The target is PqqD from an actinomycete, a small chaperone that carries the precursor peptide in the biosynthesis of the redox cofactor pyrroloquinoline quinone; the chain shown here may be one domain of it.

Target sequence: MDITDPTARPRLAPHVRMVFNAARGEHALLSPETVWVINATGAAIVELCDSQRTIAEIGAELRGRYDQVADGDVQRFVADLVTKHGMEVDHG

The site is built from three strand stretches, R17 to N21, E26 to S31 and T34 to V37, with loops at A22 to R24 and at P32 and E33. Its chemistry is mixed. V19, F20, A28, L30, V35 and V37 offer nonpolar surface, R17 and R24 bring positive charge, E26 and E33 bring negative charge, and N21 can hydrogen bond.

The binder is a nanobody, numbered sequentially along the chain shown. Its three variable loops are CDR1, CDR2 and CDR3.

Starting design: QVQLQESGGGLVQAGGSLRLSCAASGITLSEDFAAWYRQTPGKQRERIAIILNDGETEYVDSVKGRFTISRDDAKNTMYLQMNSLIPEDTAVYYCNLLVLEGGRADEFWGRGTQVTVSS

This is the structural model for those sequences.
């Protein structure tokens, strides 16, 4: 399944925004209908989802900053959120 | 024990206004996300307004410009100011607190208050 290949350029779906609860130290994606709790790695991925970077570029940038980001973590995260309608991708 | 208690519902003519209140005990509203939902019989509850812990707000399109959510931290109370009411706003209104902790989203609910808008 290549719905989120490494050359796709992800962004949050319309009306989805990332929020941070400083009192609790938790990130979440908020839509009109639901909330998804995400961890620090997920938050870092979302910050780079600007419609300009490919999945491959996001992965490379995170691995340059954080040794613990495995190959494919970004692709799996984006694919999961596309399936849940939390993200969209451009293929060119 | 966490308790959320709504008040301020009632019967109002179309075009009128109401202000709903949600008083909280056993939990601090300003540390989490607070919201108003509404429900008509036979339908699912829908979130119509939310206020985040930093004070930012969001609304569904059907109430934007007519409803305003706010919070009084000293009274640990959330409000919904409802203006320009229409019969379609008739519903039971619930306050909700969404607590994001430990990688989970836990919800607390009030018992609801009826709003009836007559033409």
């Amino acid at each position: 399944m290549d719905i989120t290949d490494p050359t796709a350029r992800p962004r949050l779906a319309p009306h989805v925004r990332m929020v941070f609860n400083a009192a609790r130290g938790e990130h979440a994606l908020l839509s009109p209908e639901t909330v998804w709790v995400i961890n620090a790695t997920g938050a870092a991925i979302v910050e780079l989802c600007d419609s300009q970077r490919t999945i491959a570029e996001i992965g490379a940038e995170l691995r340059g900053r954080y040794d613990q980001v495995a190959d494919g973590d970004v692709q799996r995260f984006v694919a999961d959120l596309v399936t849940k309608h939390g993200m969209e991708v451009d293929h060119g | 024990q966490v308790q959320l208690q709504e008040s301020g519902g009632g019967l109002v003519q179309a075009g009128g206004s109401l202000r709903l209140s949600c008083a909280a005990s056993g939990i601090t509203l300003s540390e989490d996300f607070a919201a108003w939902y509404r429900q008509t019989p036979g339908k699912q509850r829908e979130r119509i307004a939310i206020i985040l812990n930093d004070g930012e707000t969001e609304y569904v399109d059907s109430v934007k410009g007519r409803f305003t959510i706010s919070r009084d931290d000293a009274k640990n109370t959330m409000y919904l100011q409802m203006n320009s009411l229409i019969p379609e706003d008739t519903a039971v209104y619930y306050c909700n607190l969404l607590v994001l902790e430990g990688g989970r989203a836990d919800e607390f609910w009030g018992r609801g208050t009826q709003v009836t808008v007559s033409s």

Structures and binding effects alike are computed here, not measured, and any of them may be mistaken.

## Positions 33 and 52

After F to Y at position 33 in CDR1 and L to F at position 52 in CDR2, the binder is predicted to show a loss in affinity relative to the incumbent, which at this point is the starting design. The first substitution adds a hydroxyl to an aromatic ring; the second trades a branched aliphatic side chain for a larger aromatic one. The models place neither residue reliably against the target, before or after, so no contact explains the loss, and the two changes cannot be separated. The starting design stays.

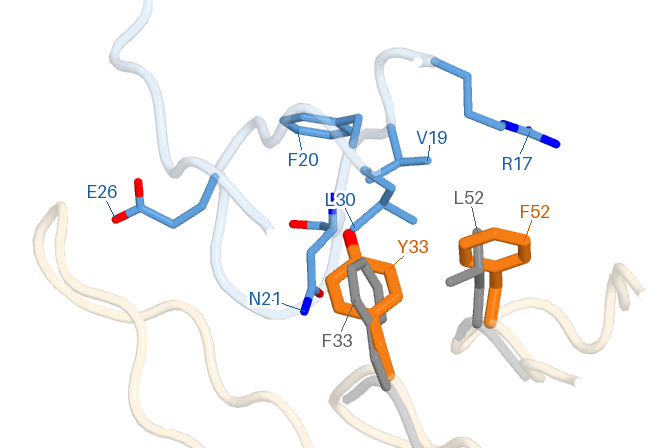
Close-up of F to Y at position 33 and L to F at position 52, with the old side chains gray, the new ones orange and target residues including V19, F20 and N21 blue. Only one of the repeated predictions is pictured each time, with dashes for its possible hydrogen bonds; the description keeps to bonds found in a majority of the models.

## Position 52

Given L to P at position 52, the mutant is expected to fall short of the incumbent in binding the target. Proline is still nonpolar, but it is smaller than leucine and its ring restricts the backbone, which may not suit this CDR2 loop. That is only a general inference, because again the models give no dependable contacts for either residue. The starting design remains the incumbent.

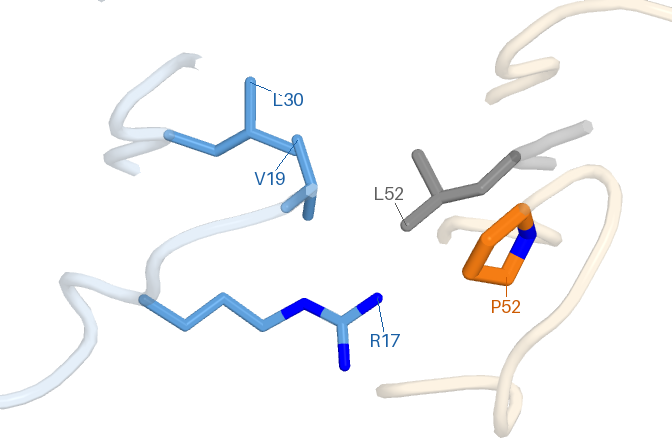
Close-up of L to P at position 52, with target residues R17, V19 and L30.

## Positions 32 and 102

With the incumbent as the baseline, D to E at position 32 in CDR1 and G to K at position 102 in CDR3 together raise predicted affinity for the target, and by a large margin. E32 now forms a salt bridge with the target's R24, while K102 only grazes E26. The old residues have no reliable placement to compare with. Glutamate carries the same charge as aspartate on a longer side chain, which may help it reach R24, but the pair is tested together and neither substitution can claim the gain. Both are carried forward.

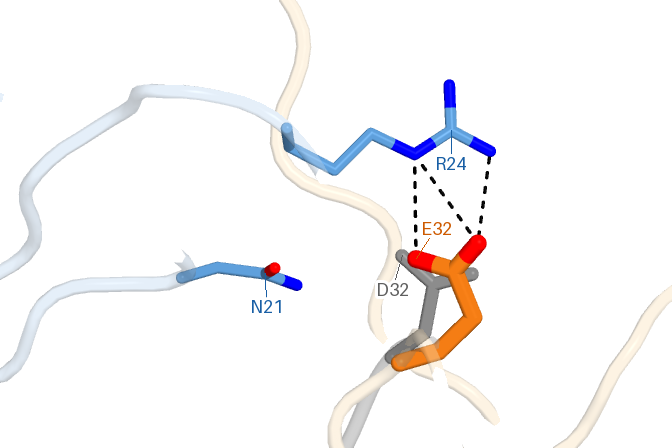
Close-up of D to E at position 32, with target residues N21 and R24.

## Positions 53 and 102

Taken alone, the mutant with N to D at position 53 in CDR2 and K to G at position 102 may well bind the target about as tightly as the incumbent, according to the prediction. N53 hydrogen bonds to N21 and rests against it; D53 keeps the packing but hydrogen bonds to the backbone of A22 instead. At position 102, the lysine's slight contact with E26 gives way to a hydrogen bond from the glycine's backbone to the same residue. Framework residue R47 loses its packing against P32. These exchanges plausibly offset one another. The incumbent keeps N53 and K102.

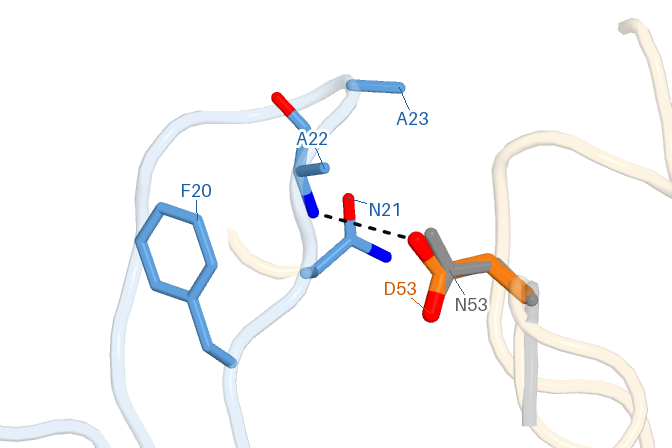
Close-up of N to D at position 53, with target residues F20, N21, A22 and A23.

## Position 98

When L to M at position 98 in CDR3 is modelled, the complex with the target is essentially unaffected. Leucine and methionine both pack against V35. They are nonpolar and similar in size, so parity is what one would expect if this spot simply needs a greasy side chain. The incumbent keeps L98.

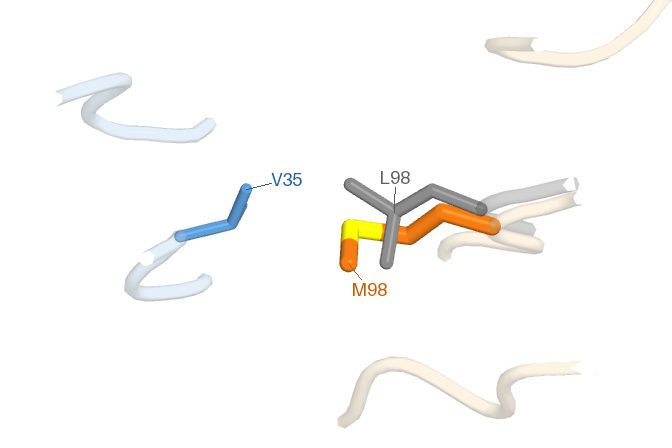
Close-up of L to M at position 98, with target residue V35.

## Positions 53 and 101

After N to D at position 53 and E to R at position 101 in CDR3, the binder is predicted to show a gain in affinity over the incumbent. D53 again packs on N21 and hydrogen bonds to the backbone of A22. At position 101, a glutamate that forms a salt bridge with R24 becomes an arginine sitting near that same arginine, a pairing of like charges that ought to be unfavorable. The contacts therefore do not readily account for the gain, and the two substitutions arrive together. Both are carried forward, alongside E32 and K102.

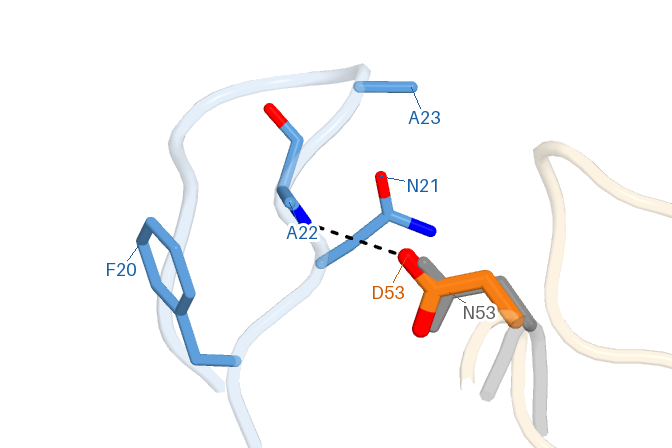
Close-up of N to D at position 53, with target residues F20, N21, A22 and A23.

## Position 58

Given E to Y at position 58 in CDR2, the mutant is expected roughly to equal the incumbent in binding the target. E58 makes only light contact with R17 and L30, whereas Y58 packs against R17. The aromatic ring adds contact but gives up a negative charge beside an arginine, and those effects may cancel. The incumbent keeps E58.

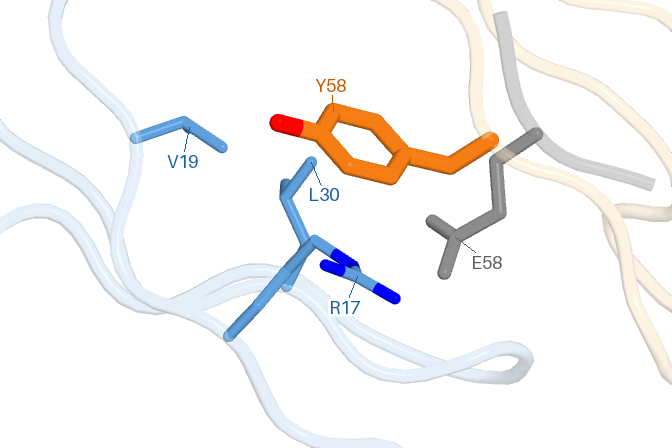
Close-up of E to Y at position 58, with target residues R17, V19 and L30.

## Position 32

With the incumbent as the baseline, E to Y at position 32 lowers predicted affinity for the target severely. The salt bridge from E32 to R24 disappears; Y32 hydrogen bonds to R24 and packs on it instead. Nearby, E31 picks up a salt bridge with R24, D53 gains a hydrogen bond to N21, and R101 no longer crowds R24. Even so, the mutant falls far behind, which suggests that a neutral side chain at position 32 is a poor substitute for an acid facing R24. E32 stays.

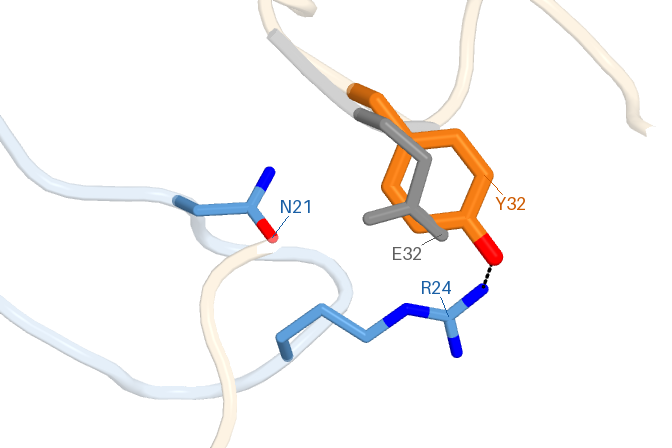
Close-up of E to Y at position 32, with target residues N21 and R24.

## Position 100

Taken alone, the L to T mutant at position 100 in CDR3 may well bind the target far less tightly than the incumbent, by the prediction. L100 packs on E26 and A28. T100 touches E26 and V37 and adds a hydrogen bond to N21, but it is smaller and more polar. The likely cost is lost nonpolar burial, which the new hydrogen bond does not appear to repay. L100 stays.

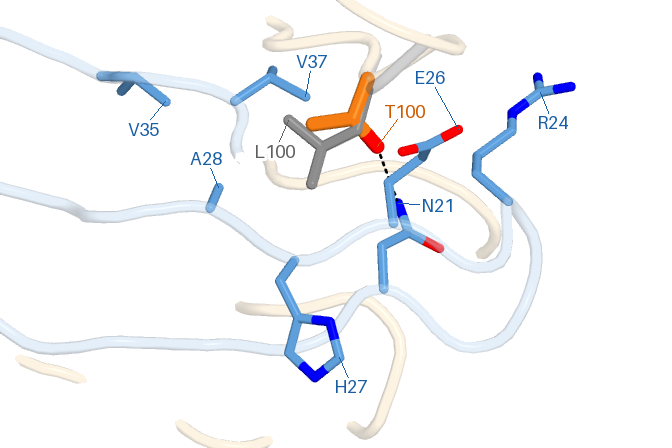
Close-up of L to T at position 100, with target residues including N21, E26, A28 and V37.

## Positions 53 and 102 again

When D to N at position 53 and K to G at position 102 are modelled together, the complex with the target is strongly destabilized. N53 recovers its hydrogen bond to N21 but loses the one to the backbone of A22, and G102 again offers a backbone hydrogen bond to E26. Each new contact looks reasonable, so the contacts alone do not explain so large a loss. One possibility is that removing lysine's positive charge near E26 matters, but the pair cannot be split. The incumbent keeps D53 and K102.

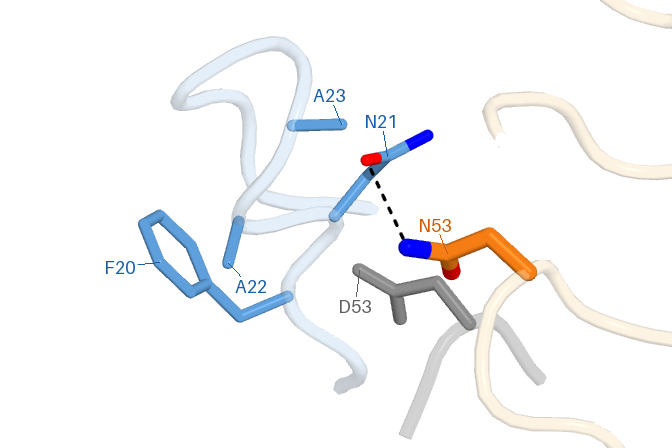
Close-up of D to N at position 53, with target residues F20, N21, A22 and A23.

## Position 105

After A to V at position 105 in CDR3, the binder is predicted to show a gain in affinity over the incumbent. A105 only skims V35 and V37, while V105 packs properly on V35. Elsewhere, E58 now packs on R17 and L100 on V37. A larger nonpolar side chain facing a valine probably buries more surface, and here the substitution stands by itself. V105 is carried forward.

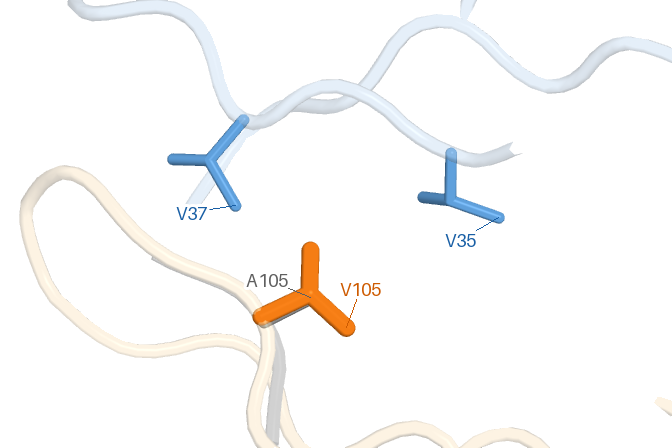
Close-up of A to V at position 105, with target residues V35 and V37.

## Positions 32 and 53

Given E to A at position 32 and D to S at position 53, the mutant is expected to fall far short of the incumbent in binding the target. E32 loses its salt bridge with R24, and D53 its packing on N21 and its hydrogen bond to the backbone of A22. Neither replacement is placed reliably in the model. Removing two acids at once probably weakens this edge of the interface, though the share owed to each is unknown. The incumbent keeps both.

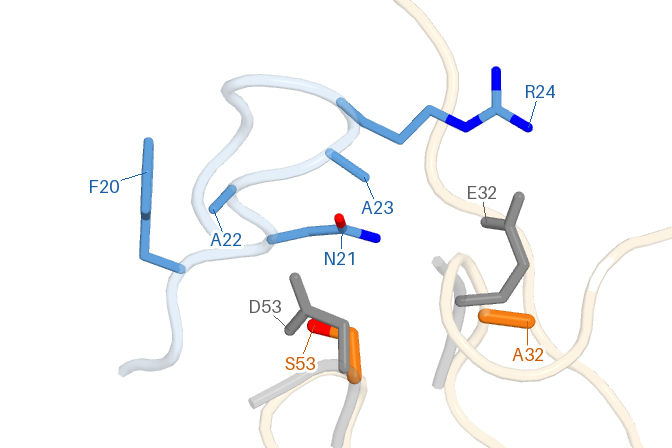
Close-up of E to A at position 32 and D to S at position 53, with target residues including N21, A22 and R24.

## Positions 31 and 50

With the incumbent as the baseline, E to Q at position 31 in CDR1 and I to T at position 50 in CDR2 lower predicted affinity for the target. Position 31 hardly notices: either residue gives a backbone hydrogen bond to N21 and packs on A23. I50, however, packs on L30, and T50 finds no lasting partner. The loss fits the removal of a nonpolar contact at position 50, but the pairing leaves that unproven. E31 and I50 stay.

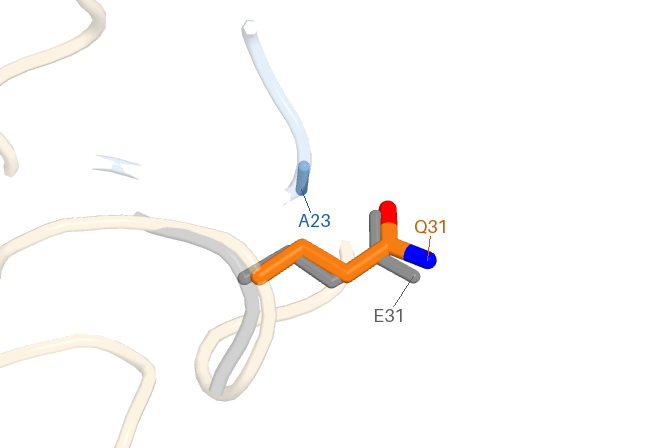
Close-up of E to Q at position 31, with target residue A23.

## Position 32 again

Taken alone, the E to Y mutant at position 32, now built on the incumbent with V105, may well bind the target far less tightly, by the prediction. The salt bridge with R24 is replaced by packing alone. D53 gains a hydrogen bond to N21 and R101 moves out of R24's vicinity, but L100 loses its packing on A28. As before, the missing negative charge is the likeliest cause. E32 stays.

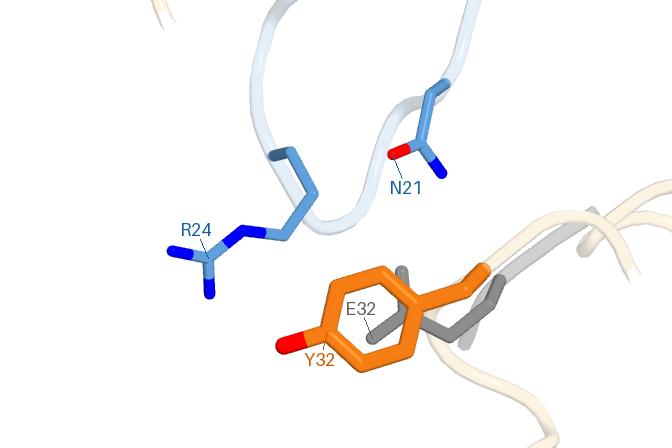
Close-up of E to Y at position 32, with target residues N21 and R24.

## Position 28

When T to I at position 28 in CDR1 is modelled, the complex with the target is all but unaffected. Neither side chain has a lasting contact with the target, so a swap from polar to nonpolar has little to act on. The incumbent keeps T28.

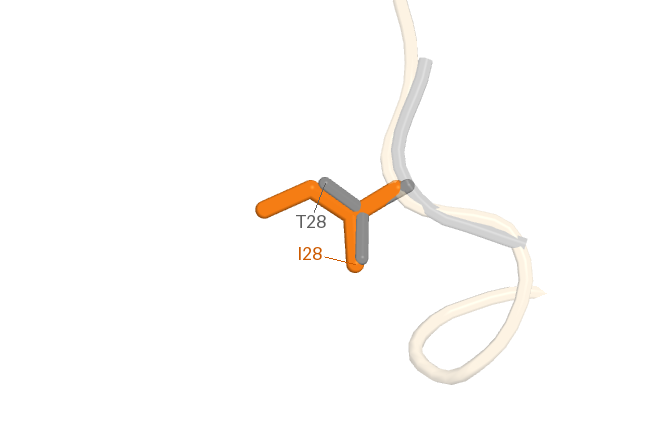
Close-up of T to I at position 28, where no target residue lies close enough to be drawn.

## Position 101

After R to E at position 101, the binder is predicted to show near parity in affinity with the incumbent. The arginine's like-charge encounter with R24 becomes a salt bridge, which should help on paper, yet no clear gain follows. The contacts do not explain why. The incumbent keeps R101.

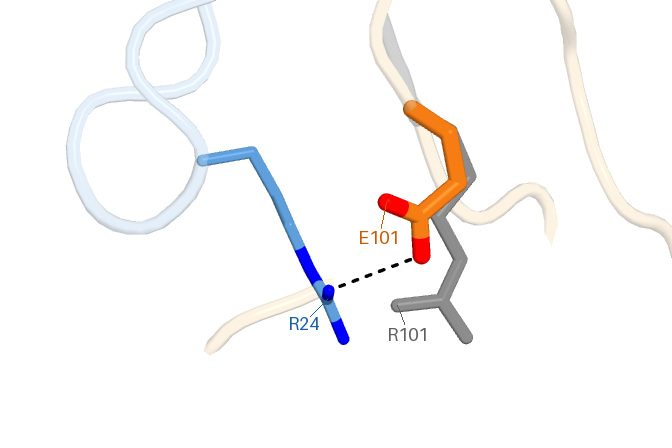
Close-up of R to E at position 101, with target residue R24.

## Positions 52 and 101

Given L to S at position 52 and R to Y at position 101, the mutant is expected to fall far short of the incumbent in binding the target. L52 packs on V19, and S52 has no lasting contact; Y101 makes only marginal contact with R24, E26 and V37. F33 gains packing on F20 and D53 a hydrogen bond to the backbone of A23, but I50 lets go of L30, E56 loses its salt bridge with R17, and L100 loses N21. Swapping a nonpolar side chain for a small polar one at position 52 probably contributes, though the pair is not separated. The incumbent stands.

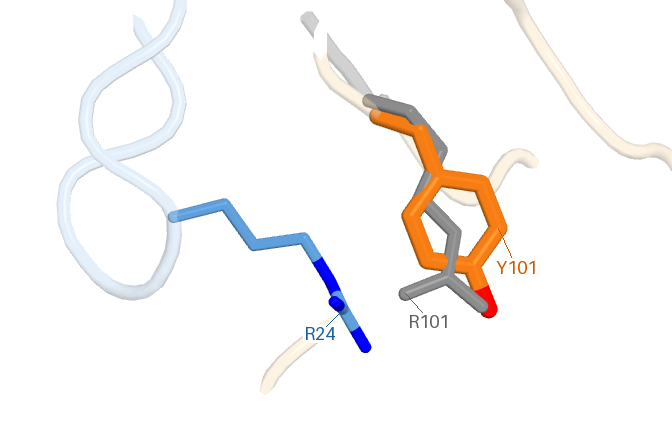
Close-up of R to Y at position 101, with target residue R24.

## The final design

The overall best is the mutant that adds V105 to E32, D53, R101 and K102. It is predicted to bind far better than the starting design.

Final design: QVQLQESGGGLVQAGGSLRLSCAASGITLSEEFAAWYRQTPGKQRERIAIILDDGETEYVDSVKGRFTISRDDAKNTMYLQMNSLIPEDTAVYYCNLLVLRKGRVDEFWGRGTQVTVSS

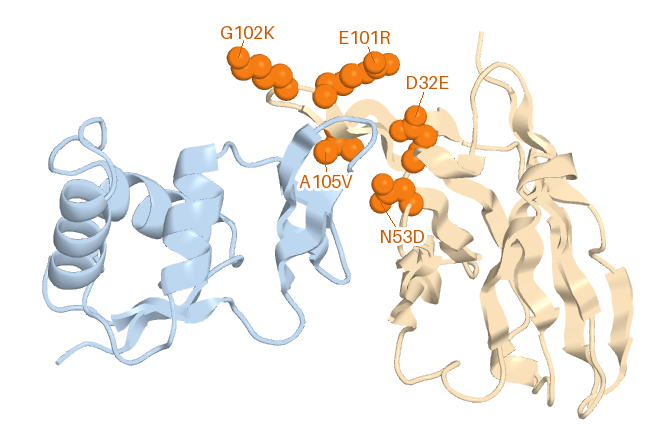
The whole final complex, with the target pale blue, the binder pale orange and the side chains that differ from the start shown as orange spheres.

## What this target wants from a binder

The predictions favor a nonpolar core framed by acids. In CDR3, position 100 wants a sizeable nonpolar side chain against A28 and V37, and threonine there is costly. Position 105 favors valine over alanine against V35, and position 98 accepts leucine or methionine. In CDR2, L52 on V19 and I50 on L30 extend this greasy surface. Every replacement tried at position 52 is predicted to do worse, though only proline is tested alone, and the case for I50 rests on a paired change.

The acids answer the target's arginines. Position 32 wants glutamate facing R24: tyrosine fails there twice, and alanine fails in company with a second change. E56 and E58 both form salt bridges with R17 in the final model, although tyrosine is tolerated at position 58. Aspartate at position 53, beside N21 and A22, appears in the improved design, but its own contribution is never isolated.

Some positions leave more doubt. Position 101 tolerates either charge near R24, and lysine at position 102 is favored only alongside other changes. Position 28 lies outside the contacts and offers little leverage. What the predictions advise against is putting small polar residues where the binder meets V19, A28 or L30, giving up the acid opposite R24, or counting on one new hydrogen bond to repay lost nonpolar packing.